Researcher: What is the target, and where on it does the binder sit?

Modeller: It is a bacterial DUF3489 domain-containing protein, and the sequence may be only one domain of it. The site joins an oily patch, including Tyr4, Ile11, Leu13 and Leu77, to an acidic, proline-rich loop running through Glu81, Glu83, Asp85 and Pro86. Thr12, Arg15 and the Leu18 to Thr22 stretch lie alongside.

Researcher: Here are the two chains, with residues numbered sequentially along each as shown. The binder is a nanobody.
Target: MRIYVIGNDGITLCREPLATVTEGEIAVTSKEELQAAPLSGKRLLALWNALPGVEKRKKVGDRAVLIDELWSAIEALPDPEPEPDPESEPDAKRPSKQDAVIAMLRRPEGATVHEVASAMGSQRHTVRGLFSGTLKKKLGLTLASAQEERGRVYRIAEPATA
Starting binder: QVQLVESGGGLVQAGASLRLSCAASGSPIFAYNGRMGWYRQAPGKQRELVAAIRSRGGSTNYADSVKGRFTISRDRAKNMVYLQMNSLKPEDTAVYYCNFRNRGLIGNINSWGQGTQVTVSS

In silico complex, binder last:
Amino acid sequence: MRIYVIGNDGITLCREPLATVTEGEIAVTSKEELQAAPLSGKRLLALWNALPGVEKRKKVGDRAVLIDELWSAIEALPDPEPEPDPESEPDAKRPSKQDAVIAMLRRPEGATVHEVASAMGSQRHTVRGLFSGTLKKKLGLTLASAQEERGRVYRIAEPATA
Amino acid sequence: QVQLVESGGGLVQAGASLRLSCAASGSPIFAYNGRMGWYRQAPGKQRELVAAIRSRGGSTNYADSVKGRFTISRDRAKNMVYLQMNSLKPEDTAVYYCNFRNRGLIGNINSWGQGTQVTVSS
Repeated sequence: MRIYVIGNDGITLCREPLATVTEGEIAVTSKEELQAAPLSGKRLLALWNALPGVEKRKKVGDRAVLIDELWSAIEALPDPEPEPDPESEPDAKRPSKQDAVIAMLRRPEGATVHEVASAMGSQRHTVRGLFSGTLKKKLGLTLASAQEERGRVYRIAEPATA
Repeated sequence: QVQLVESGGGLVQAGASLRLSCAASGSPIFAYNGRMGWYRQAPGKQRELVAAIRSRGGSTNYADSVKGRFTISRDRAKNMVYLQMNSLKPEDTAVYYCNFRNRGLIGNINSWGQGTQVTVSS
């Protein structure tokens, strides 16, 4: 059973009968119910413009056509994946300061020592030790650096392949 | 829009029990294919998962530190989630938060309660 719960700026898929819906939300199970629903043209247009990959529109146009197109696009959306299960272990790997630093250095913009120190709440010499001791020596990561307007920017270089 | 309100916290001695409640309003959270969870945050620490239950099917997940002591459960008719906390330890002292997550076709729900304090004294 597929029930589309239409809010102001989103659509939720519900697979069980609803006793109630939140005020301002509308539950529909078919295009005919969408056509009959008390949705303004502006609200229908907003839902259209919230769809991924559509050409945005400024005008409602023909209401029946907009509803036909909207319904077809909604039915073509893949069912959302369920929320993933959370980690079951409380000591399971959480992002450490080390992991957060590695993530910063893998970004296309990289990071300066100052930016990393600010993010870690650490002094710059601690960050430099992390770069040389842990990232380079212990983990074997290759750090590249270049001088940029905001200072010397470090990045984790991806291994080159032939 | 889903609103969550926690209750049942308090001050207890080690070895005692507490039952936390999370009341959901606005929408029937168990009609969605989402997940309810209890999280906790001690002073100076990051928020961590305690227990979770799926809205559909009711499968559960627990942090290792609470397995065998804590039980998450639900009441679909009352739109409620519970956390039964037995054999409480001082390490369980934290603010406990209820969370609801659901992935929509367009847009996602991620709602948090304001939290309830649990304090366990030696």

Modeller: In the starting model, the binder's Leu105 and Ile106 cover the oily patch, while Arg54, Arg101 and Arg103 pair with acids on the loop. Structures and outcomes alike are computed, not measured: each edit's effect comes from comparing the interface scores of predicted structures.

Researcher: The first candidate pairs N102L with I106L, both in CDR3. Asn102 only grazes the target's Thr12 and Glu83; Ile106 packs against Gly10, Ile11, Ala50 and Leu51, with a backbone pairing to Ile11. If both were adopted, would they be worth keeping for binding?

Modeller: Yes, predicted binding improves with them, so both join the working design. Leu102 now packs on Thr12, while Leu106 keeps every contact Ile106 had. The extra nonpolar contact at 102 may help, but the two edits aren't separated.

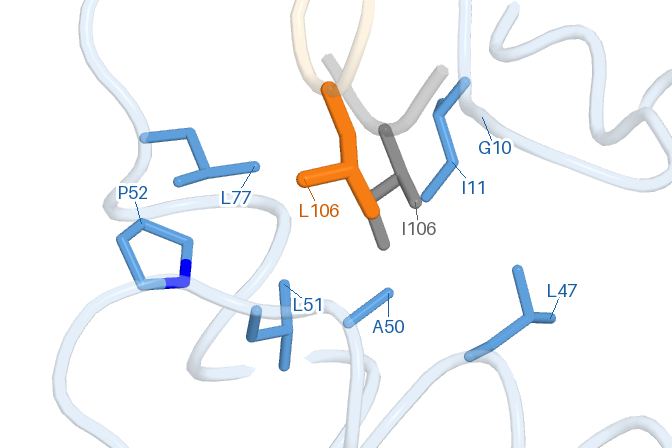
I106L in close-up, old side chain gray and new one orange, with target residues including Gly10, Ile11, Ala50 and Leu51 in blue. These views use one predicted model apiece and draw its polar contacts as dashes; the text counts only contacts that most of the models share.

Researcher: Next is P28L, alone, in CDR1. Pro28 lightly brushes the target's Leu18 and Thr20. Does it favour or disfavour binding?

Modeller: It favours predicted binding, and Leu28 is carried forward. The binder resettles: Leu28 packs on Val5 and Thr12, and Ser25 and Ser27 gain hydrogen bonds around Ala19 to Thr22. In exchange, Arg56 loses its salt bridge with Glu16. Leucine's flexible, oily side chain probably suits this spot better than proline's short ring.

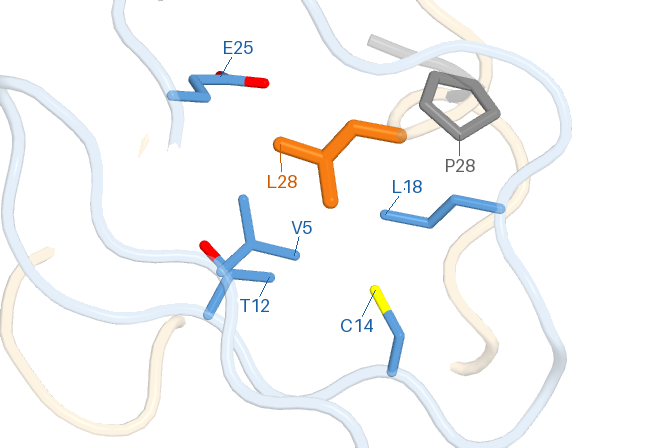
P28L, with the old binder laid onto the new pose, near the target's Val5, Thr12, Cys14, Leu18 and Glu25.

Researcher: Now R54S in CDR2. Arg54 forms a salt bridge with the target's Asp85, and its side chain hydrogen-bonds to the backbone of Glu83. Will serine let the binder engage the target more strongly?

Modeller: No, less strongly, by prediction; the working design keeps Arg54. Ser54 has no lasting contact with the target. The binder shifts, regaining Arg56's bridge to Glu16 but losing the Ser25 and Ser27 hydrogen bonds. The likely reason is that serine carries no charge to pair with Asp85.

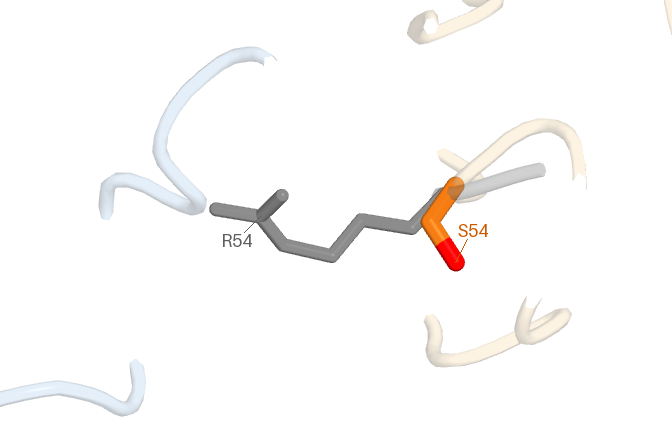
R54S, with the old binder laid onto the new pose; no target residue is close enough to be drawn.

Researcher: The next candidate combines R35V and L105W. Arg35 packs on Pro86 and hydrogen-bonds to the backbone of Pro84. Leu105 sits among the target's Tyr4, Ile11, Leu13, Leu77 and Pro80, with a backbone pairing to Ile11. Would this pair be worth keeping?

Modeller: No, predicted binding declines sharply, and neither edit is kept. The model no longer places the binder reliably, so there are no new contacts to read. Tryptophan may be too bulky for leucine's place, but R35V could equally be at fault.

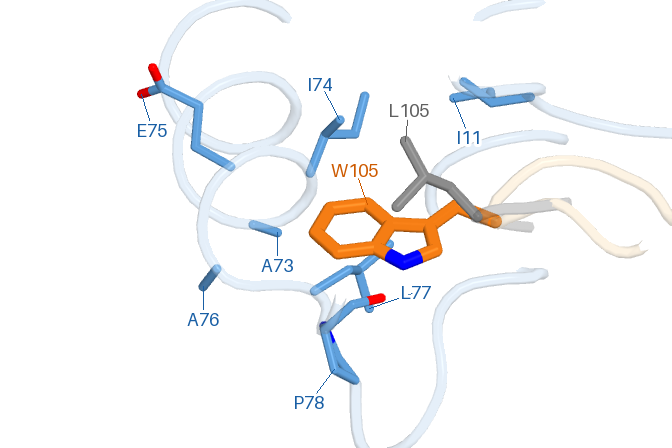
L105W laid onto the earlier design's pose, with target residues including Ile11, Ile74, Leu77 and Pro78.

Researcher: Three CDR1 edits come together here: L28P, A31M and Y32L. Leu28 packs on Val5 and Thr12, and Ala31 just meets Cys14. Tyr32 packs on Leu13 and Arg15 and hydrogen-bonds to the backbone of Pro80. Do they favour or disfavour binding?

Modeller: They strongly disfavour it in the prediction, and the working design stands. Again the placement is too uncertain to give contacts. Leucine has no hydroxyl to replace tyrosine's hydrogen bond, which may contribute, though the share of each edit is unknown.

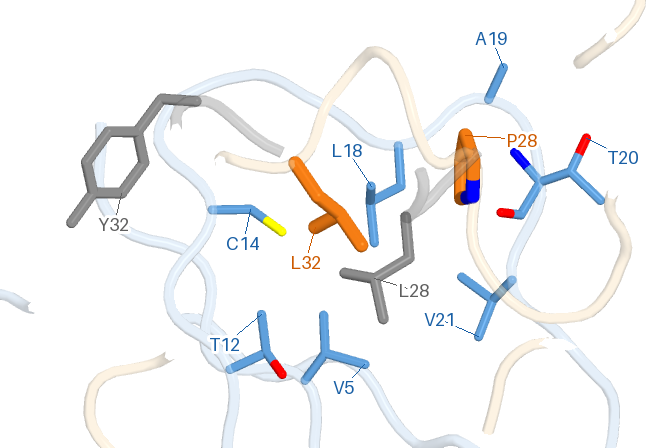
Y32L and L28P laid onto the earlier design's pose, near target residues including Val5, Thr12, Cys14 and Leu18.

Researcher: What about G26F with S27Y? Gly26 lies lightly against the target's Thr20 and Thr22. Ser27 hydrogen-bonds through its side chain to the backbones of Ala19 and Thr20, and also pairs backbone to backbone with Thr20. Will the two aromatics let the binder engage more strongly?

Modeller: No, far less strongly, as modelled, so Gly26 and Ser27 stay. No dependable arrangement emerges from which to read contacts. Two large rings replacing two very small residues may simply crowd the site.

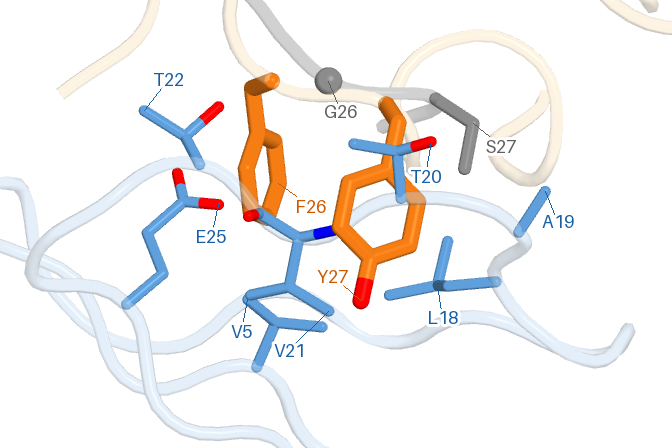
S27Y and G26F laid onto the earlier design's pose, near target residues including Leu18, Ala19, Thr20 and Thr22.

Researcher: This candidate has R54K and R56K in CDR2 plus G104N in CDR3. Arg54 holds Asp85 and the backbone of Glu83; Arg56 sits near Arg15, a like charge; Gly104 just reaches Ile11, Thr12 and Pro80. Would the set be worth keeping?

Modeller: Yes, predicted binding improves, and all three edits enter the working design. Lys54 keeps the salt bridge with Asp85 and packs on Pro84, though the bond to Glu83's backbone goes. Lys56 still faces Arg15. Asn104 packs on Gly10, Ile11 and Thr12 and hydrogen-bonds to the backbone of Asp9. Asparagine's polar side chain, which glycine lacks, plausibly helps, but the set can't be divided.

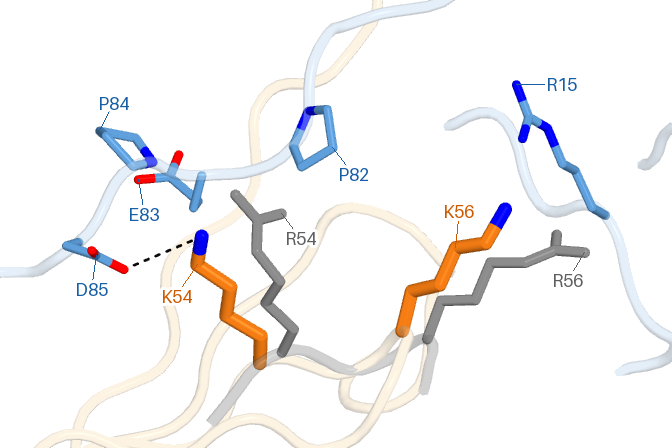
R54K and R56K in close-up, with the target's Arg15, Pro82, Glu83, Pro84 and Asp85.

Researcher: Next, L28E and N33A. Leu28 packs on Val5 and Thr12; Asn33 packs on Pro82 and pairs backbone to backbone with Glu83. Does this favour or disfavour binding?

Modeller: It strongly disfavours predicted binding, and both edits are dropped. Glu28 moves to Ala19, packing there and bonding to its backbone, while Ala33 hardly meets Glu83. The binder shifts and the Ser25 and Ser27 hydrogen bonds disappear. A charged glutamate is probably a poor stand-in for leucine's oily contact, though N33A may also cost something.

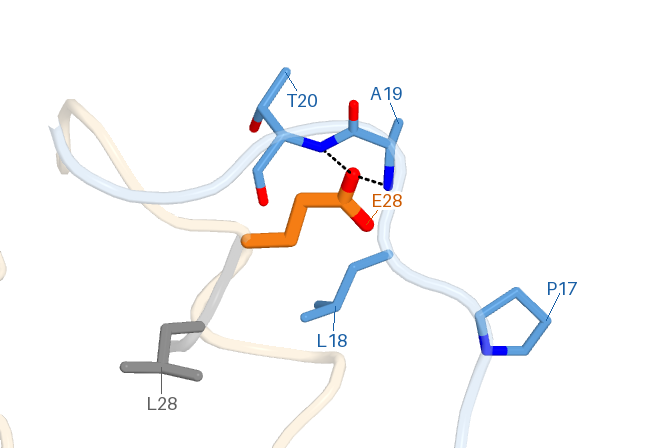
L28E, with the old binder laid onto the new pose, near the target's Pro17, Leu18, Ala19 and Thr20.

Researcher: Then A52H, R101Y and N104Q. Ala52 packs on Pro86, Arg101 packs on Glu83 and forms a salt bridge with it, and Asn104 holds Asp9's backbone while packing on Gly10, Ile11 and Thr12. Will the trio let the binder engage more strongly?

Modeller: No, less strongly, according to the prediction; none is adopted. His52 still packs on Pro86 and Tyr101 on Glu83, but the salt bridge is gone. Gln104 trades the Asp9 bond for one to Thr12, and Asn33 loses its contacts with Pro82 and Glu83. Losing arginine's charge opposite Glu83 is a likely cost, among three edits.

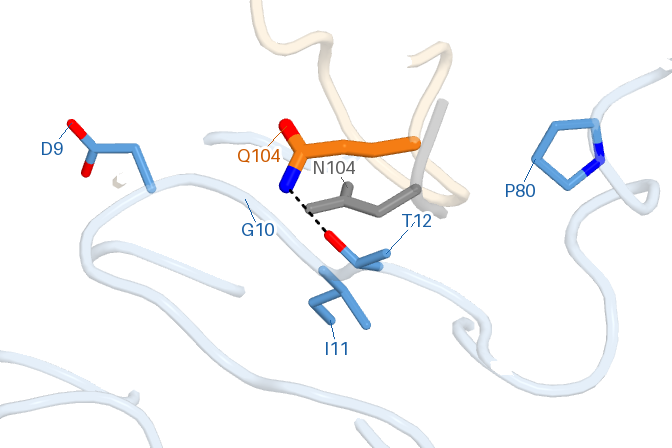
N104Q in close-up, with the target's Asp9, Gly10, Ile11, Thr12 and Pro80.

Researcher: S27N comes alone. Ser27 still pairs with Thr20 through its backbone and hydrogen-bonds to Thr20's backbone through its side chain. Would asparagine be worth keeping there?

Modeller: No, predicted binding falls sharply, and Ser27 remains. Asn27 packs on Leu18 and hydrogen-bonds to Ala19 and Thr20, but the backbone pairing with Thr20 is lost. Asparagine's larger side chain may fit poorly, yet the contacts alone don't account for so large a drop.

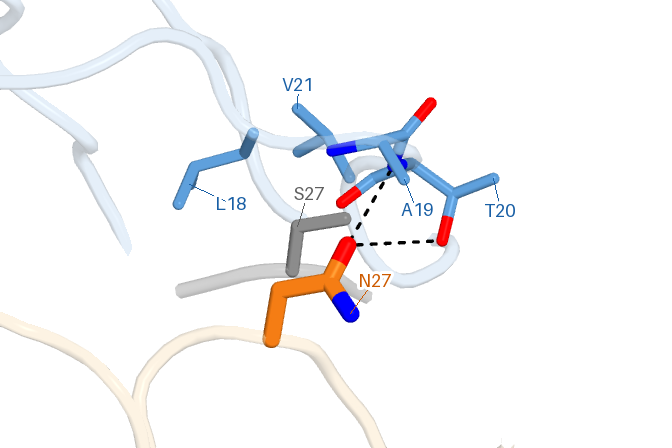
S27N in close-up, with the target's Leu18, Ala19, Thr20 and Val21.

Researcher: The next candidate holds Y32E, R101Q and L102I. Tyr32 touches Leu13, Arg15 and Pro80's backbone; Arg101 bridges to Glu83; Leu102 packs on Thr12. Do these edits favour or disfavour binding?

Modeller: They strongly disfavour it, as computed, and the working design is unchanged. Glu32 gains a salt bridge with Arg15 but gives up Leu13 and Pro80. Gln101 and Ile102 make only glancing contact. Neutral glutamine can't replace arginine's salt bridge, which probably hurts, but the edits arrive together.

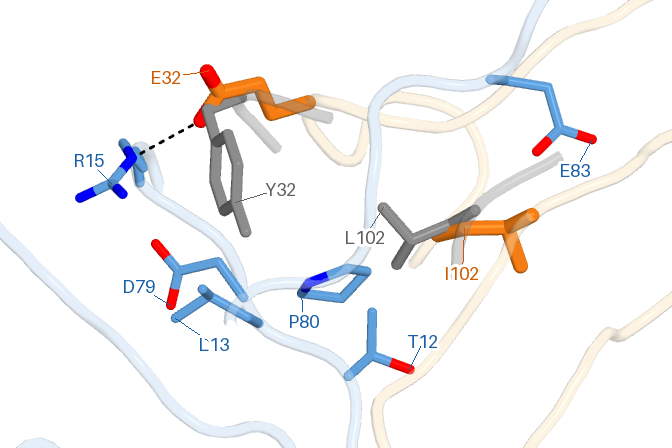
Y32E and L102I in close-up, with target residues including Thr12, Leu13, Arg15 and Pro80.

Researcher: Now S27T with L102Y. Ser27 has its two hydrogen bonds to Thr20, and Leu102 its packing on Thr12. Will this let the binder engage more strongly?

Modeller: No, far less strongly, in the model's view, and neither is retained. Tyr102 packs on Thr12 and adds a hydrogen bond to it, but Thr27 turns to Glu25 and leaves Thr20. The binder shifts, and Leu28 loses Val5 and Thr12. Even threonine's slight extra bulk may be unwelcome at 27, though L102Y could share the blame.

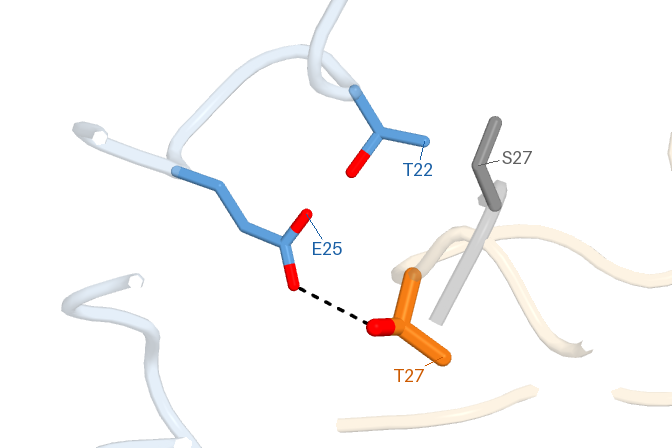
S27T, with the old binder laid onto the new pose, near the target's Thr22 and Glu25.

Researcher: S27R comes with K54H. Ser27 is bound to Thr20 as before; Lys54 packs on Pro84 and Asp85 and bridges to Asp85. Worth keeping?

Modeller: No, binding is predicted to decline greatly, so Ser27 and Lys54 stay. The binder's placement is unreliable and shows no usable contacts. Arginine is far larger than serine, a plausible problem, but histidine's part can't be told apart.

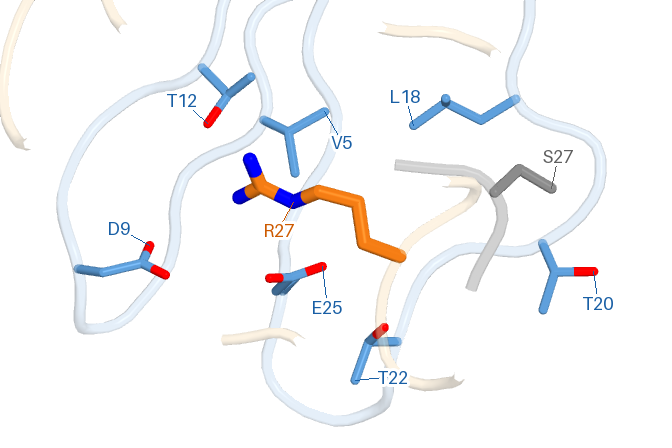
S27R laid onto the earlier design's pose, near target residues including Leu18, Thr20, Thr22 and Glu25.

Researcher: L105I and I109V are both small changes in CDR3. Leu105 packs on Tyr4, Ile11, Leu77 and Pro80 and pairs with Ile11's backbone; Ile109 rests on Asp9. Do they favour or disfavour binding?

Modeller: They strongly disfavour predicted binding, and both are rejected. The model finds no trustworthy placement. All four side chains are oily and similar in size, so simple chemistry doesn't explain the size of the loss.

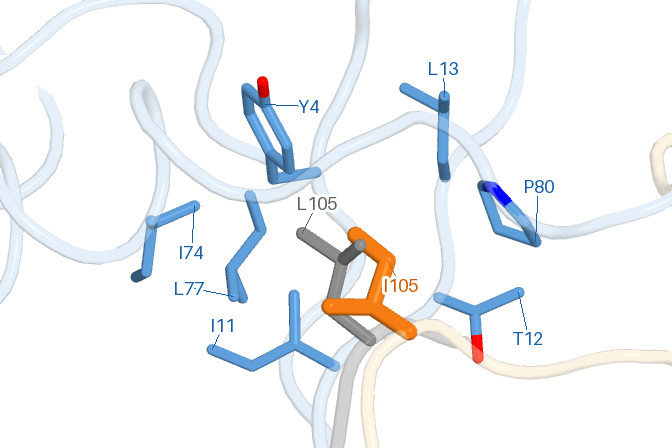
L105I in close-up, with target residues including Tyr4, Ile11, Leu13, Leu77 and Pro80.

Researcher: Next are L28W, K56A and L105F. Leu28 packs on Val5 and Thr12, Lys56 lies near the like-charged Arg15, and Leu105 fills its oily patch. Will they let the binder engage more strongly?

Modeller: No, much less strongly, by prediction, and the working design holds. Trp28 keeps Thr12, loses Val5 and hydrogen-bonds to Glu25. Ala56 makes no lasting contact. Phe105 keeps leucine's contacts and adds Leu13, so its own contacts don't explain the drop. The binder also shifts, losing Ser27's pairing with Thr20; tryptophan's bulk may be one cause.

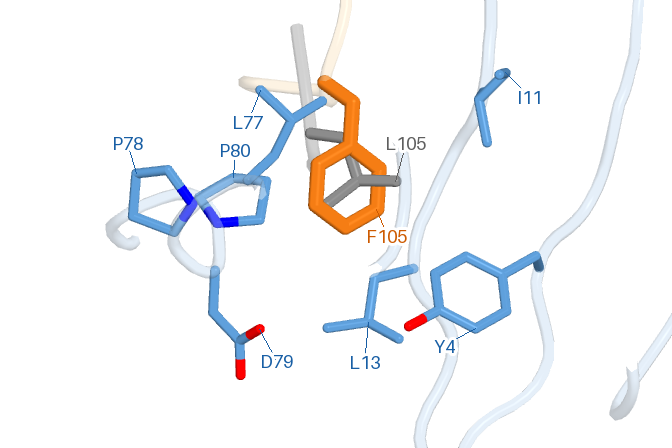
L105F in close-up, with target residues including Tyr4, Ile11, Leu13, Leu77 and Pro80.

Researcher: And N33R with N61E? Asn33 packs on Pro82 and pairs with Glu83's backbone, while Asn61 packs on Pro86. Would they be worth keeping?

Modeller: No, predicted binding declines severely, and both are turned down. No reliable contacts can be read. Glu61 would bring negative charge towards an already acidic loop, a plausible penalty, but N33R isn't tested separately.

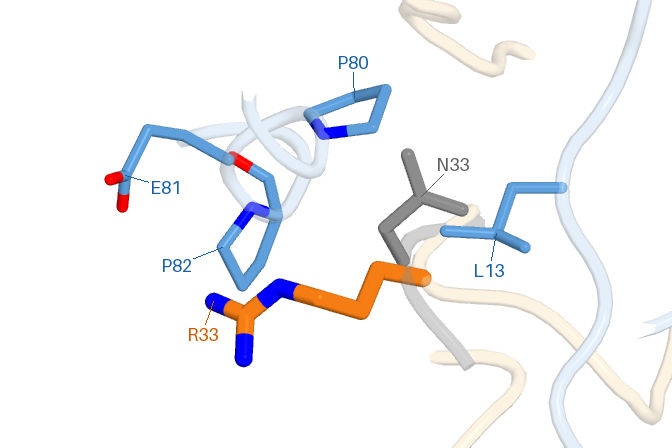
N33R laid onto the earlier design's pose, near the target's Leu13, Pro80, Glu81 and Pro82.

Researcher: Which design stands as the best overall?

Modeller: The one carrying P28L, R54K, R56K, N102L, G104N and I106L, predicted to bind far better than the start. Whether it really binds is unknown.
Best design: QVQLVESGGGLVQAGASLRLSCAASGSLIFAYNGRMGWYRQAPGKQRELVAAIKSKGGSTNYADSVKGRFTISRDRAKNMVYLQMNSLKPEDTAVYYCNFRLRNLLGNINSWGQGTQVTVSS

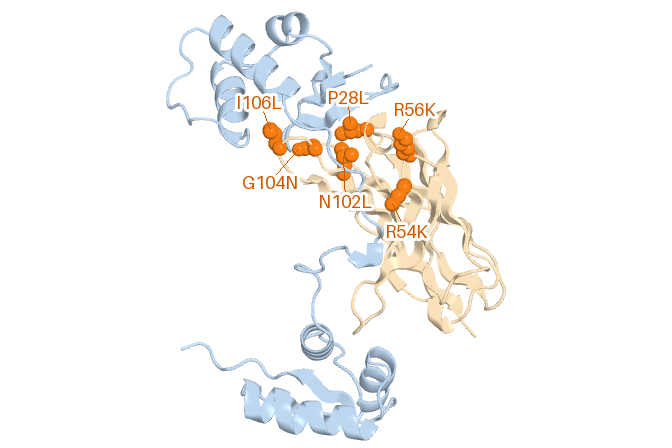
The whole final complex, target pale blue and binder pale orange, with side chains that differ from the start as orange spheres.

Researcher: So what does this target want from a binder?

Modeller: The predictions favor an oily CDR3 centre. Leu105 covers Tyr4, Ile11, Leu77 and Pro80, and tryptophan, isoleucine and phenylalanine there all appear in much weaker candidates, though never alone. Leu106 and Leu102 extend that surface, and Asn104 adds a polar hold on Asp9.

Against the acidic loop, they favor positive charge: Lys54 facing Asp85 and Arg101 facing Glu83. Serine at 54 is worse on its own; the neutral replacements at 101 come only in mixed candidates.

In CDR1, position 28 favors leucine, clearly over proline in the direct swap, with glutamate and tryptophan doubtful. Position 27 favors small serine: asparagine alone is far worse, and tyrosine, threonine and arginine fare no better in company. Tyr32 and Asn33 are best left alone, with less certainty. Avoid bulk at 27, lost charge at 54, and added negative charge facing the acidic loop, the last being inference more than proof.